# A nanobody against an HK97 gp10 family phage protein: supplementary note on variants at the interface

The binder covers a mostly greasy surface on the target, where small and aromatic side chains on helices meet the polar edge of nearby loops. The target is an HK97 gp10 family phage protein from *Candidatus Bathyarchaeota* archaeon, and the binder is a nanobody. All structures are computed, and every verdict on binding is a prediction resting on a score for the modeled interface, not a measurement.

Target sequence: MRITKTVSLEDLAIELRMLPQKMAQAVQDSLNVPYMVAAAKAFCPVDTGALMDSIREERRGPYSVALVAGGEQYINPRTGRPVDYARHVHDGSSRMPPRPFLLQAILAEKHRLRGEILERTAEAT

Starting binder sequence: EVQLVESGGGLVQAGGSLRLSCVASGIISSDAVLAWYRQPPGNERDWVATIFLELTQYADSVKGRFTVSRDNAKNTLYLQMNSLEPEDTATYYCWDKNRKIWGQGTLVTVSS

A model of the two together, with the target as the first chain:
């Protein structure tokens, strides 16, 4: 089974309303999807690389993106089976602690954007 | 060929602090994914912390007590360990995810 975690700039709507419209648009346009994918891959545990290679984005709207891992099309070369263990790796199980690699990548980008909003708000005053 | 060498392990009282270093024999790129693992006596090797660019991630058991950092000019990865507990006793290994290489390990013993 696959795991999906979504980031939406609606989570930052109150902060973005503090900026002039052109600045708010520039921050929204700076949502860094390649960075999030790279960070998710960096934090993903690796045995064969199949789980890491399955990490991708899916668009959910103009300011909403999902990070996805696992799926039937991604084959573990050691076992010959699909990457159907992504949720257990991410969220943990009775046998393994969680390694939340998608969520961590999303939270890092949200933190970066909040910092940018705060910096631009200070400059505007 | 790059080798990783850990140092800084030793015996420390519970509540104490240690700083581990992992020195690479060659240049480690700034976007390398570097990590610390530990192997408690008689147990499997457990993930401790990872650093990628400015981002860090920690195992729940060490959050708030351990800090991973890197000094690119010195090709060195650090692990600052504070508020050590006897359960932190392990051999600590550094790991370069890109090259898939491990260091030889440094032993940390925390006594009560």

Residues are numbered sequentially along each chain, not by an antibody scheme. On the target, helices supply Tyr35, Ala38, Ala39, Ala42, Phe43, Gln104 and Ala108, while loops supply Cys44, Val46 and Arg99. The binder meets them mainly through its second CDR loop. There, Phe52 lies against the alanines, Leu55 sits among Tyr35, Phe43 and Ala108, and Glu54 hydrogen-bonds to Tyr35. Thr50 and Gln57 both touch Phe43. Around this core, Val33 of the first CDR meets Ala42, framework Trp47 meets Arg99, and the side chain of Lys97 in the third CDR hydrogen-bonds to the target backbone at Lys41, Ala42 and Cys44.

Each variant below is compared with the reference, the best design so far.

## 1. Isoleucine in place of Thr56

With isoleucine in place of Thr56, the variant is superior by the score and becomes the reference. Thr56 hydrogen-bonds to target Gln104 through its own backbone; Ile56 makes only marginal contact with Phe43 and Gln104. A greasier side chain may suit the edge of this surface, but the contacts do not really explain the gain.

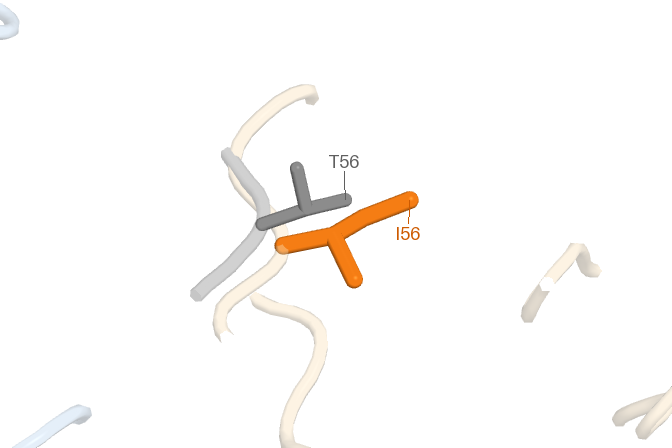
Close-up of isoleucine (orange) in place of Thr56 (gray), with no target residue (blue) close enough to be drawn. Throughout, dashed lines are the polar contacts of just the one model drawn; a bond that most other predictions lack is treated as absent in the text.

## 2. Methionine in place of Glu54, glutamine in place of Lys97

This variant pairs methionine in place of Glu54 with glutamine in place of Lys97, and is inferior by the score. The reference stays. Met54 gives up the hydrogen bond to Tyr35 and rests on target Leu107, while Gln97 bonds to Arg99 instead of the backbone at residues 41 to 44. Losing two charged side chains probably matters, but the binder also sits differently, so neither mutation can be singled out.

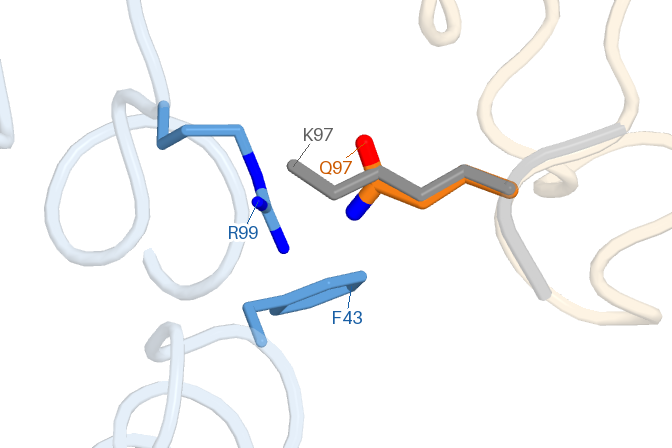
Close-up of glutamine in place of Lys97, with the old binder laid onto the new pose and target Phe43 and Arg99 drawn.

## 3. Tryptophan in place of Thr50, aspartate in place of Phe52

Tryptophan in place of Thr50 and aspartate in place of Phe52 together give a variant far inferior by the score, and the reference is kept. Thr50 touches Phe43 and Phe52 covers Ala38, Ala39 and Ala42; the model finds no dependable placement for the variant. A negative charge facing those alanines is a likely problem, though the larger side chain at 50 may contribute.

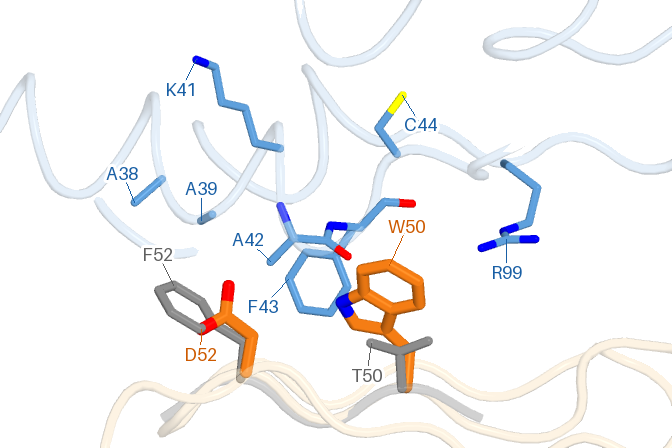
Close-up of aspartate in place of Phe52 and tryptophan in place of Thr50, laid onto the earlier pose near target Ala38, Ala42, Phe43 and Arg99.

## 4. Isoleucine in place of Phe52, arginine in place of Lys97

Here isoleucine in place of Phe52 joins arginine in place of Lys97. By the score the variant is far inferior, so the reference does not change. No trustworthy interface is predicted. Isoleucine lacks the aromatic ring that Phe52 lays over the alanines, a plausible cause, whereas arginine keeps the positive charge at 97. The pair alone cannot separate the two effects.

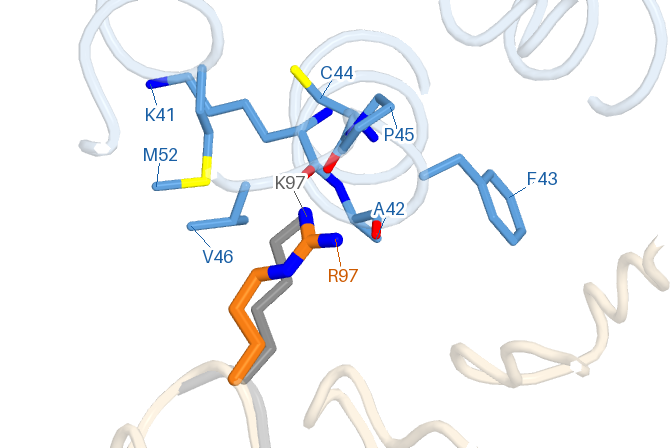
Close-up of arginine in place of Lys97, laid onto the earlier pose with target Lys41, Ala42, Cys44 and Val46 among the residues drawn.

## 5. Isoleucine in place of Leu53, tyrosine in place of Leu55

Isoleucine in place of Leu53, combined with tyrosine in place of Leu55, is far inferior by the score; the reference carries on. Both leucines touch Tyr35, and Leu55 also reaches Phe43 and Ala108. The variant's own contacts cannot be read with confidence. Tyrosine may be too large for the space Leu55 fills, but the companion mutation leaves this open.

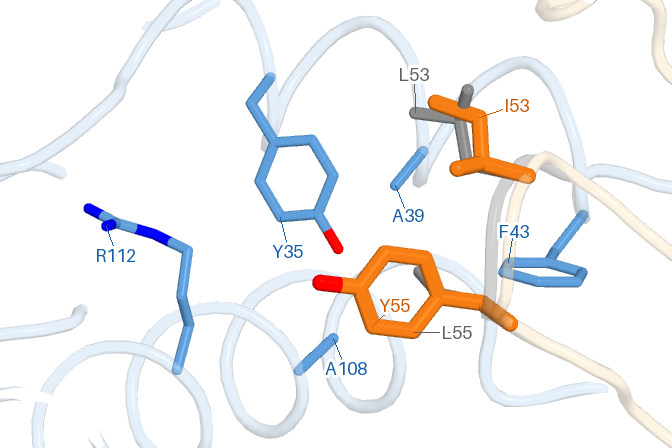
Close-up of tyrosine in place of Leu55 and isoleucine in place of Leu53, laid onto the earlier pose near target Tyr35, Phe43 and Ala108.

## 6. Isoleucine in place of Leu55

With isoleucine alone in place of Leu55, the variant is far inferior by the score, and the reference remains. This isolates position 55: the mutation is enough to cost the model its confident placement between Tyr35, Phe43 and Ala108. Since both side chains are greasy and equal in size, the difference probably lies in shape, isoleucine being branched closer to the backbone.

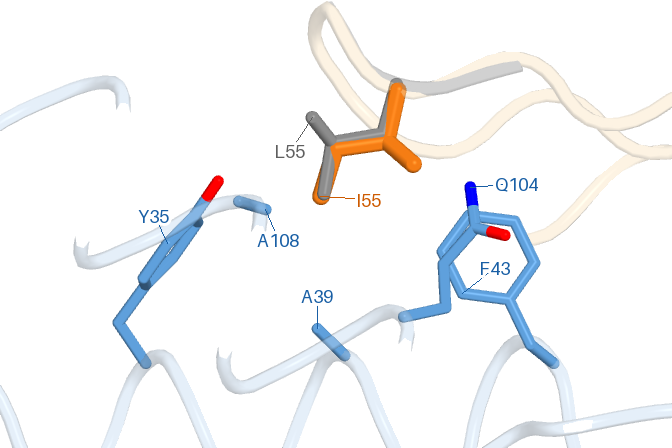
Close-up of isoleucine in place of Leu55, laid onto the earlier pose with target Tyr35, Phe43, Gln104 and Ala108 drawn.

## 7. Tyrosine in place of Leu55, phenylalanine in place of Ile56

The variant has tyrosine in place of Leu55 and phenylalanine in place of Ile56, and is far inferior by the score. The reference is retained. Leu55 is well buried against the target while Ile56 is peripheral, and no reliable contacts replace theirs. Two neighboring aromatic side chains may simply be too bulky here, although their separate effects are unknown.

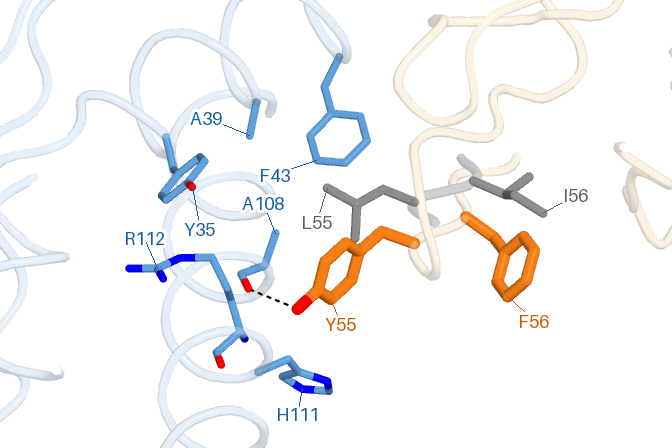
Close-up of tyrosine in place of Leu55 and phenylalanine in place of Ile56, with target Tyr35, Phe43, Ala108 and His111 among the residues drawn.

## 8. Valine in place of Thr50, aspartate in place of Lys97

Valine in place of Thr50 and aspartate in place of Lys97 yield a variant that is far inferior by the score, leaving the reference as it was. Lys97 bonds to the target backbone and rests on Val46; aspartate is shorter and reverses the charge, so it probably cannot take over that role. The modeled position is unreliable, and valine's share of the loss is unresolved.

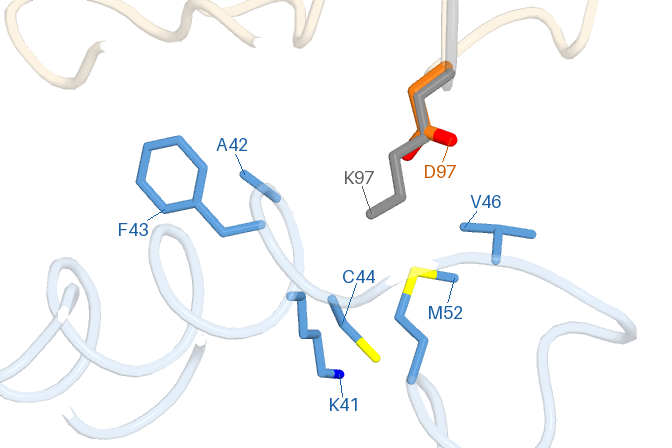
Close-up of aspartate in place of Lys97, laid onto the earlier pose with target Lys41, Ala42, Cys44 and Val46 among the residues drawn.

## 9. Arginine in place of Lys97

Arginine alone in place of Lys97 is level with the reference by the score, so the reference keeps its lysine. Arg97 preserves the side-chain hydrogen bonds to the backbone of Lys41, Ala42 and Cys44 and the contact with Val46, adding one with Ala42. Length and positive charge appear to be what counts. The result also suggests that isoleucine at 52 accounts for most of the loss in variant 4.

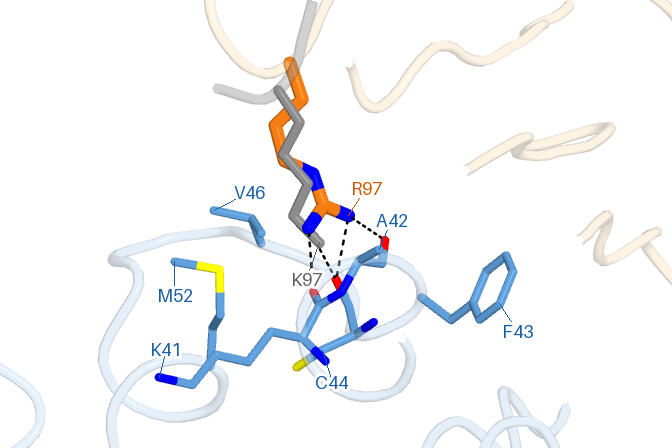
Close-up of arginine in place of Lys97, with target Lys41, Ala42, Cys44 and Val46 among the residues drawn.

## 10. Valine in place of Phe52

Valine in place of Phe52 makes a variant far inferior by the score, and the reference stands. As the only mutation, it shows that position 52 is sensitive by itself. Phe52 spreads over Ala38, Ala39 and Ala42; valine is smaller and has no ring, which probably leaves that patch poorly covered. The model offers no firm pose to check this.

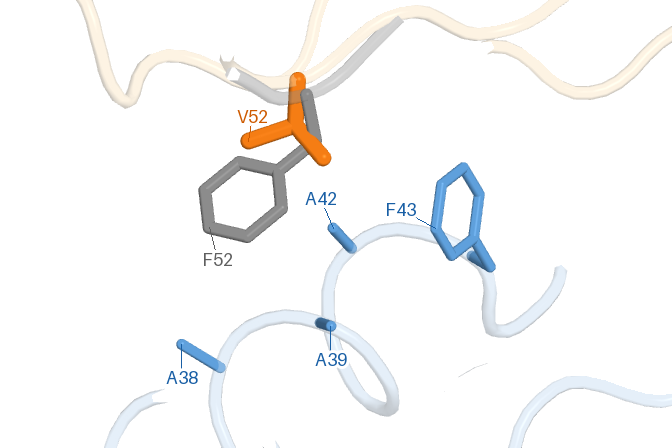
Close-up of valine in place of Phe52, laid onto the earlier pose with target Ala38, Ala39, Ala42 and Phe43 drawn.

## 11. Tyrosine in place of Phe52 and of Leu53

Tyrosine in place of both Phe52 and Leu53 matches the reference by the score, and neither mutation is carried forward. The binder settles differently: Tyr52 leaves the alanines for Phe43, Gln104 and Leu107, and Tyr53 meets Leu107 and His111. Aromatic side chains seem able to find an alternative footing, but the changed pose says little about tyrosine in the original one.

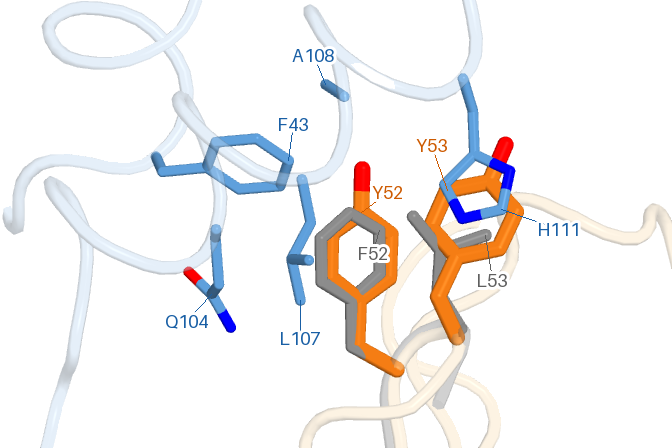
Close-up of tyrosine in place of Phe52 and Leu53, with the old binder laid onto the new pose and target Phe43, Gln104, Leu107 and His111 among the residues drawn.

## 12. Isoleucine in place of Phe52, tryptophan in place of Leu55

Isoleucine in place of Phe52 and tryptophan in place of Leu55 combine in a variant far inferior by the score. The reference is unchanged. The ring over the alanines is gone, while a much larger one is placed at 55. Either could plausibly disturb the fit, and with no settled interface the contacts cannot apportion the loss.

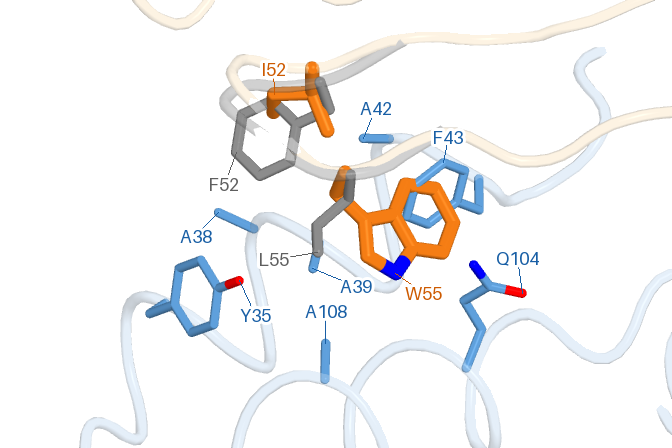
Close-up of tryptophan in place of Leu55 and isoleucine in place of Phe52, laid onto the earlier pose near target Tyr35, Ala39, Phe43 and Ala108.

## 13. Tryptophan in place of Phe52, methionine in place of Leu55

Tryptophan in place of Phe52 with methionine in place of Leu55 is superior by the score, and both mutations enter the reference. Trp52 keeps all three alanines and adds Tyr35 and Phe43. Met55 keeps Tyr35, Phe43 and Ala108 and adds Ala39 and Gln104, while Leu53 loses most of its contact with Tyr35. Broader greasy coverage is a reasonable explanation, with credit shared between the two.

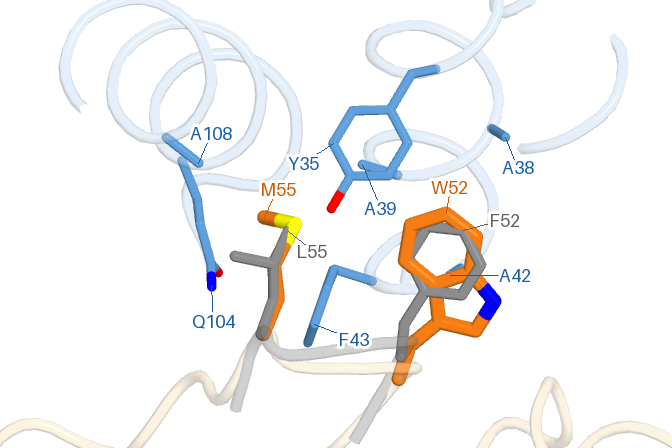
Close-up of tryptophan in place of Phe52 and methionine in place of Leu55, with target Tyr35, Ala38, Ala42, Phe43 and Ala108 among the residues drawn.

## 14. Valine in place of Glu54, serine in place of Ile56

Valine in place of Glu54 and serine in place of Ile56 leave the variant far inferior by the score; the reference persists. Glu54 hydrogen-bonds to Tyr35, and in this reference the backbone of Ile56 bonds to Gln104. Valine has no polar side-chain group to offer Tyr35, which may contribute. Confidence in the pose is lost, and the pair cannot be untangled.

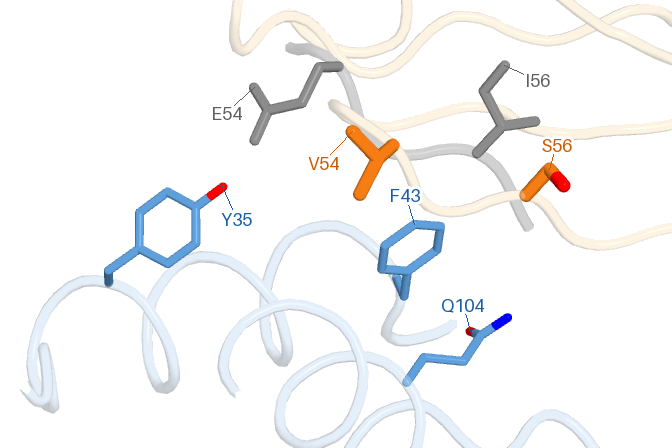
Close-up of serine in place of Ile56 and valine in place of Glu54, with target Tyr35, Phe43 and Gln104 drawn.

## 15. Isoleucine in place of Val33, proline in place of Trp52

This variant, with isoleucine in place of Val33 and proline in place of Trp52, is far inferior by the score and does not displace the reference. Trp52 spans Tyr35, the three alanines and Phe43. Proline is far smaller and not aromatic, so lost coverage is the likelier cause, but isoleucine beside Ala42 is not cleared.

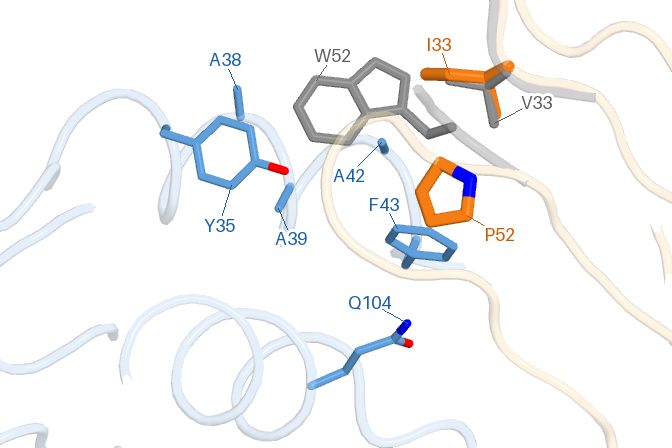
Close-up of proline in place of Trp52 and isoleucine in place of Val33, laid onto the earlier pose near target Tyr35, Ala38, Ala42 and Phe43.

## 16. Methionine in place of Leu53 and of Gln57

Methionine in place of both Leu53 and Gln57 is superior by the score, and the reference takes on both. Met53, like Leu53, only grazes Tyr35. Gln57 touches Phe43 and hydrogen-bonds to Gln104; Met57 gives up that bond but holds both residues and gains Arg99 and Pro100. The added greasy contact at 57 may explain the gain, though position 53 was not tested separately.

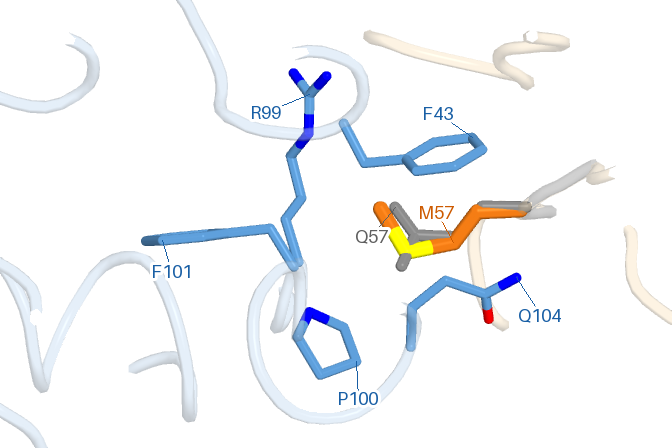
Close-up of methionine in place of Gln57, with target Phe43, Arg99, Pro100 and Gln104 among the residues drawn.

## 17. Arginine in place of Lys97, on the updated reference

Arginine in place of Lys97, now beside Trp52, Met55 and Met57, is equivalent to the reference by the score, and lysine stays. The backbone hydrogen bonds at Lys41, Ala42 and Cys44 persist, as does contact with Val46, and Ala42 is again touched as well. The shared positive charge probably explains why the two are interchangeable.

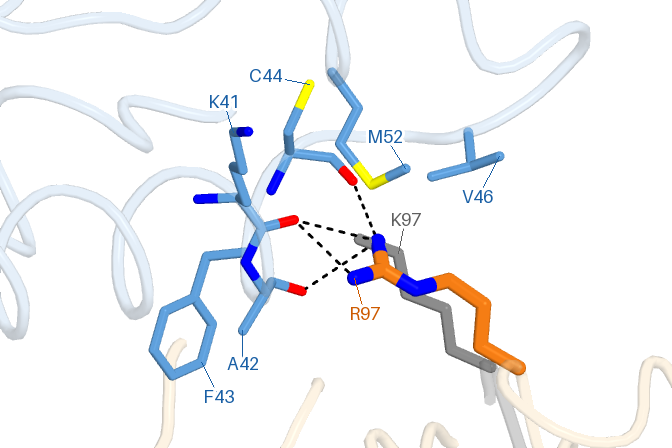
Close-up of arginine in place of Lys97, with target Lys41, Ala42, Cys44 and Val46 among the residues drawn.

## 18. Methionine in place of Val33, proline in place of Glu54

Methionine in place of Val33 and proline in place of Glu54 produce a variant far inferior by the score, and the reference is not replaced. Val33 touches Ala42, and Glu54 bonds to Tyr35. Proline's side chain cannot form such a bond, a possible reason for the loss, but the larger residue at 33 may matter too. No dependable contacts are available to decide.

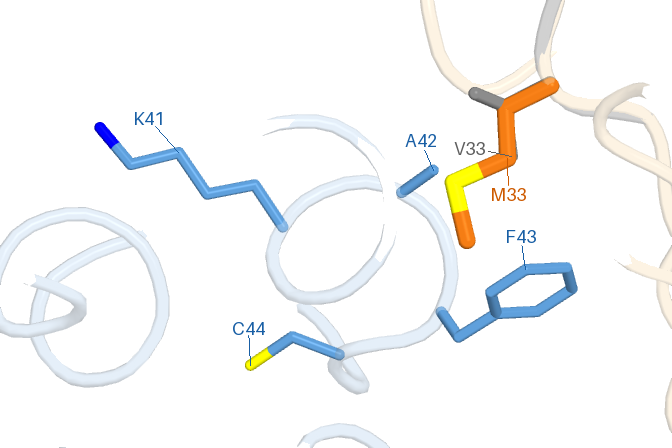
Close-up of methionine in place of Val33, laid onto the earlier pose with target Lys41, Ala42, Phe43 and Cys44 drawn.

## The final design

The best design is the reference set by variant 16. It carries Trp52, Met53, Met55, Ile56 and Met57, and is far superior to the starting binder by the score, with moderate confidence in its predicted interface.

Final binder sequence: EVQLVESGGGLVQAGGSLRLSCVASGIISSDAVLAWYRQPPGNERDWVATIWMEMIMYADSVKGRFTVSRDNAKNTLYLQMNSLEPEDTATYYCWDKNRKIWGQGTLVTVSS

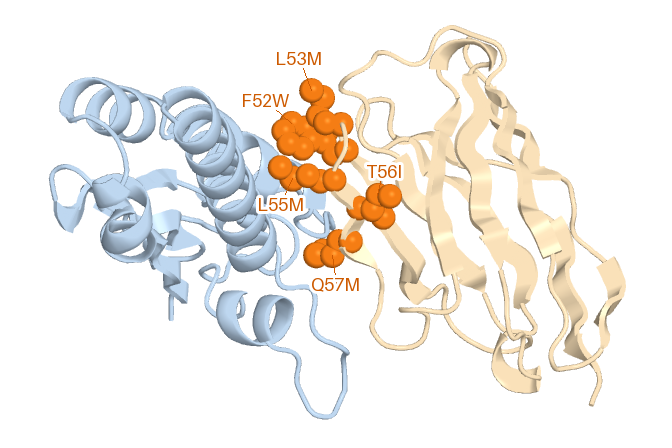
The whole final complex, with the target in pale blue, the binder in pale orange and the side chains that differ from the start as orange spheres.

## What this target wants from a binder

The predictions favor a broad aromatic side chain at binder position 52, over target Ala38, Ala39 and Ala42. Valine fails there alone, and isoleucine, aspartate and proline fail in pairs. Tryptophan does well alongside Met55; tyrosine holds level only in a different pose. Position 55 favors an unbranched or leucine-like greasy side chain between Tyr35, Phe43 and Ala108. Isoleucine fails alone, and the larger aromatics fail in combination.

Position 97 favors a long, positively charged side chain that reaches the target backbone: lysine and arginine are equivalent, while glutamine and aspartate appear only in losing pairs. Methionine at 57 looks favorable near Phe43, Arg99 and Pro100, and isoleucine improves on threonine at 56, for reasons the contacts leave unclear.

Glu54, Val33 and Thr50 are best kept, with less certainty, since every replacement tried there loses but always with a partner. What to avoid, above all, is giving up the ring at 52 or the snug fit at 55.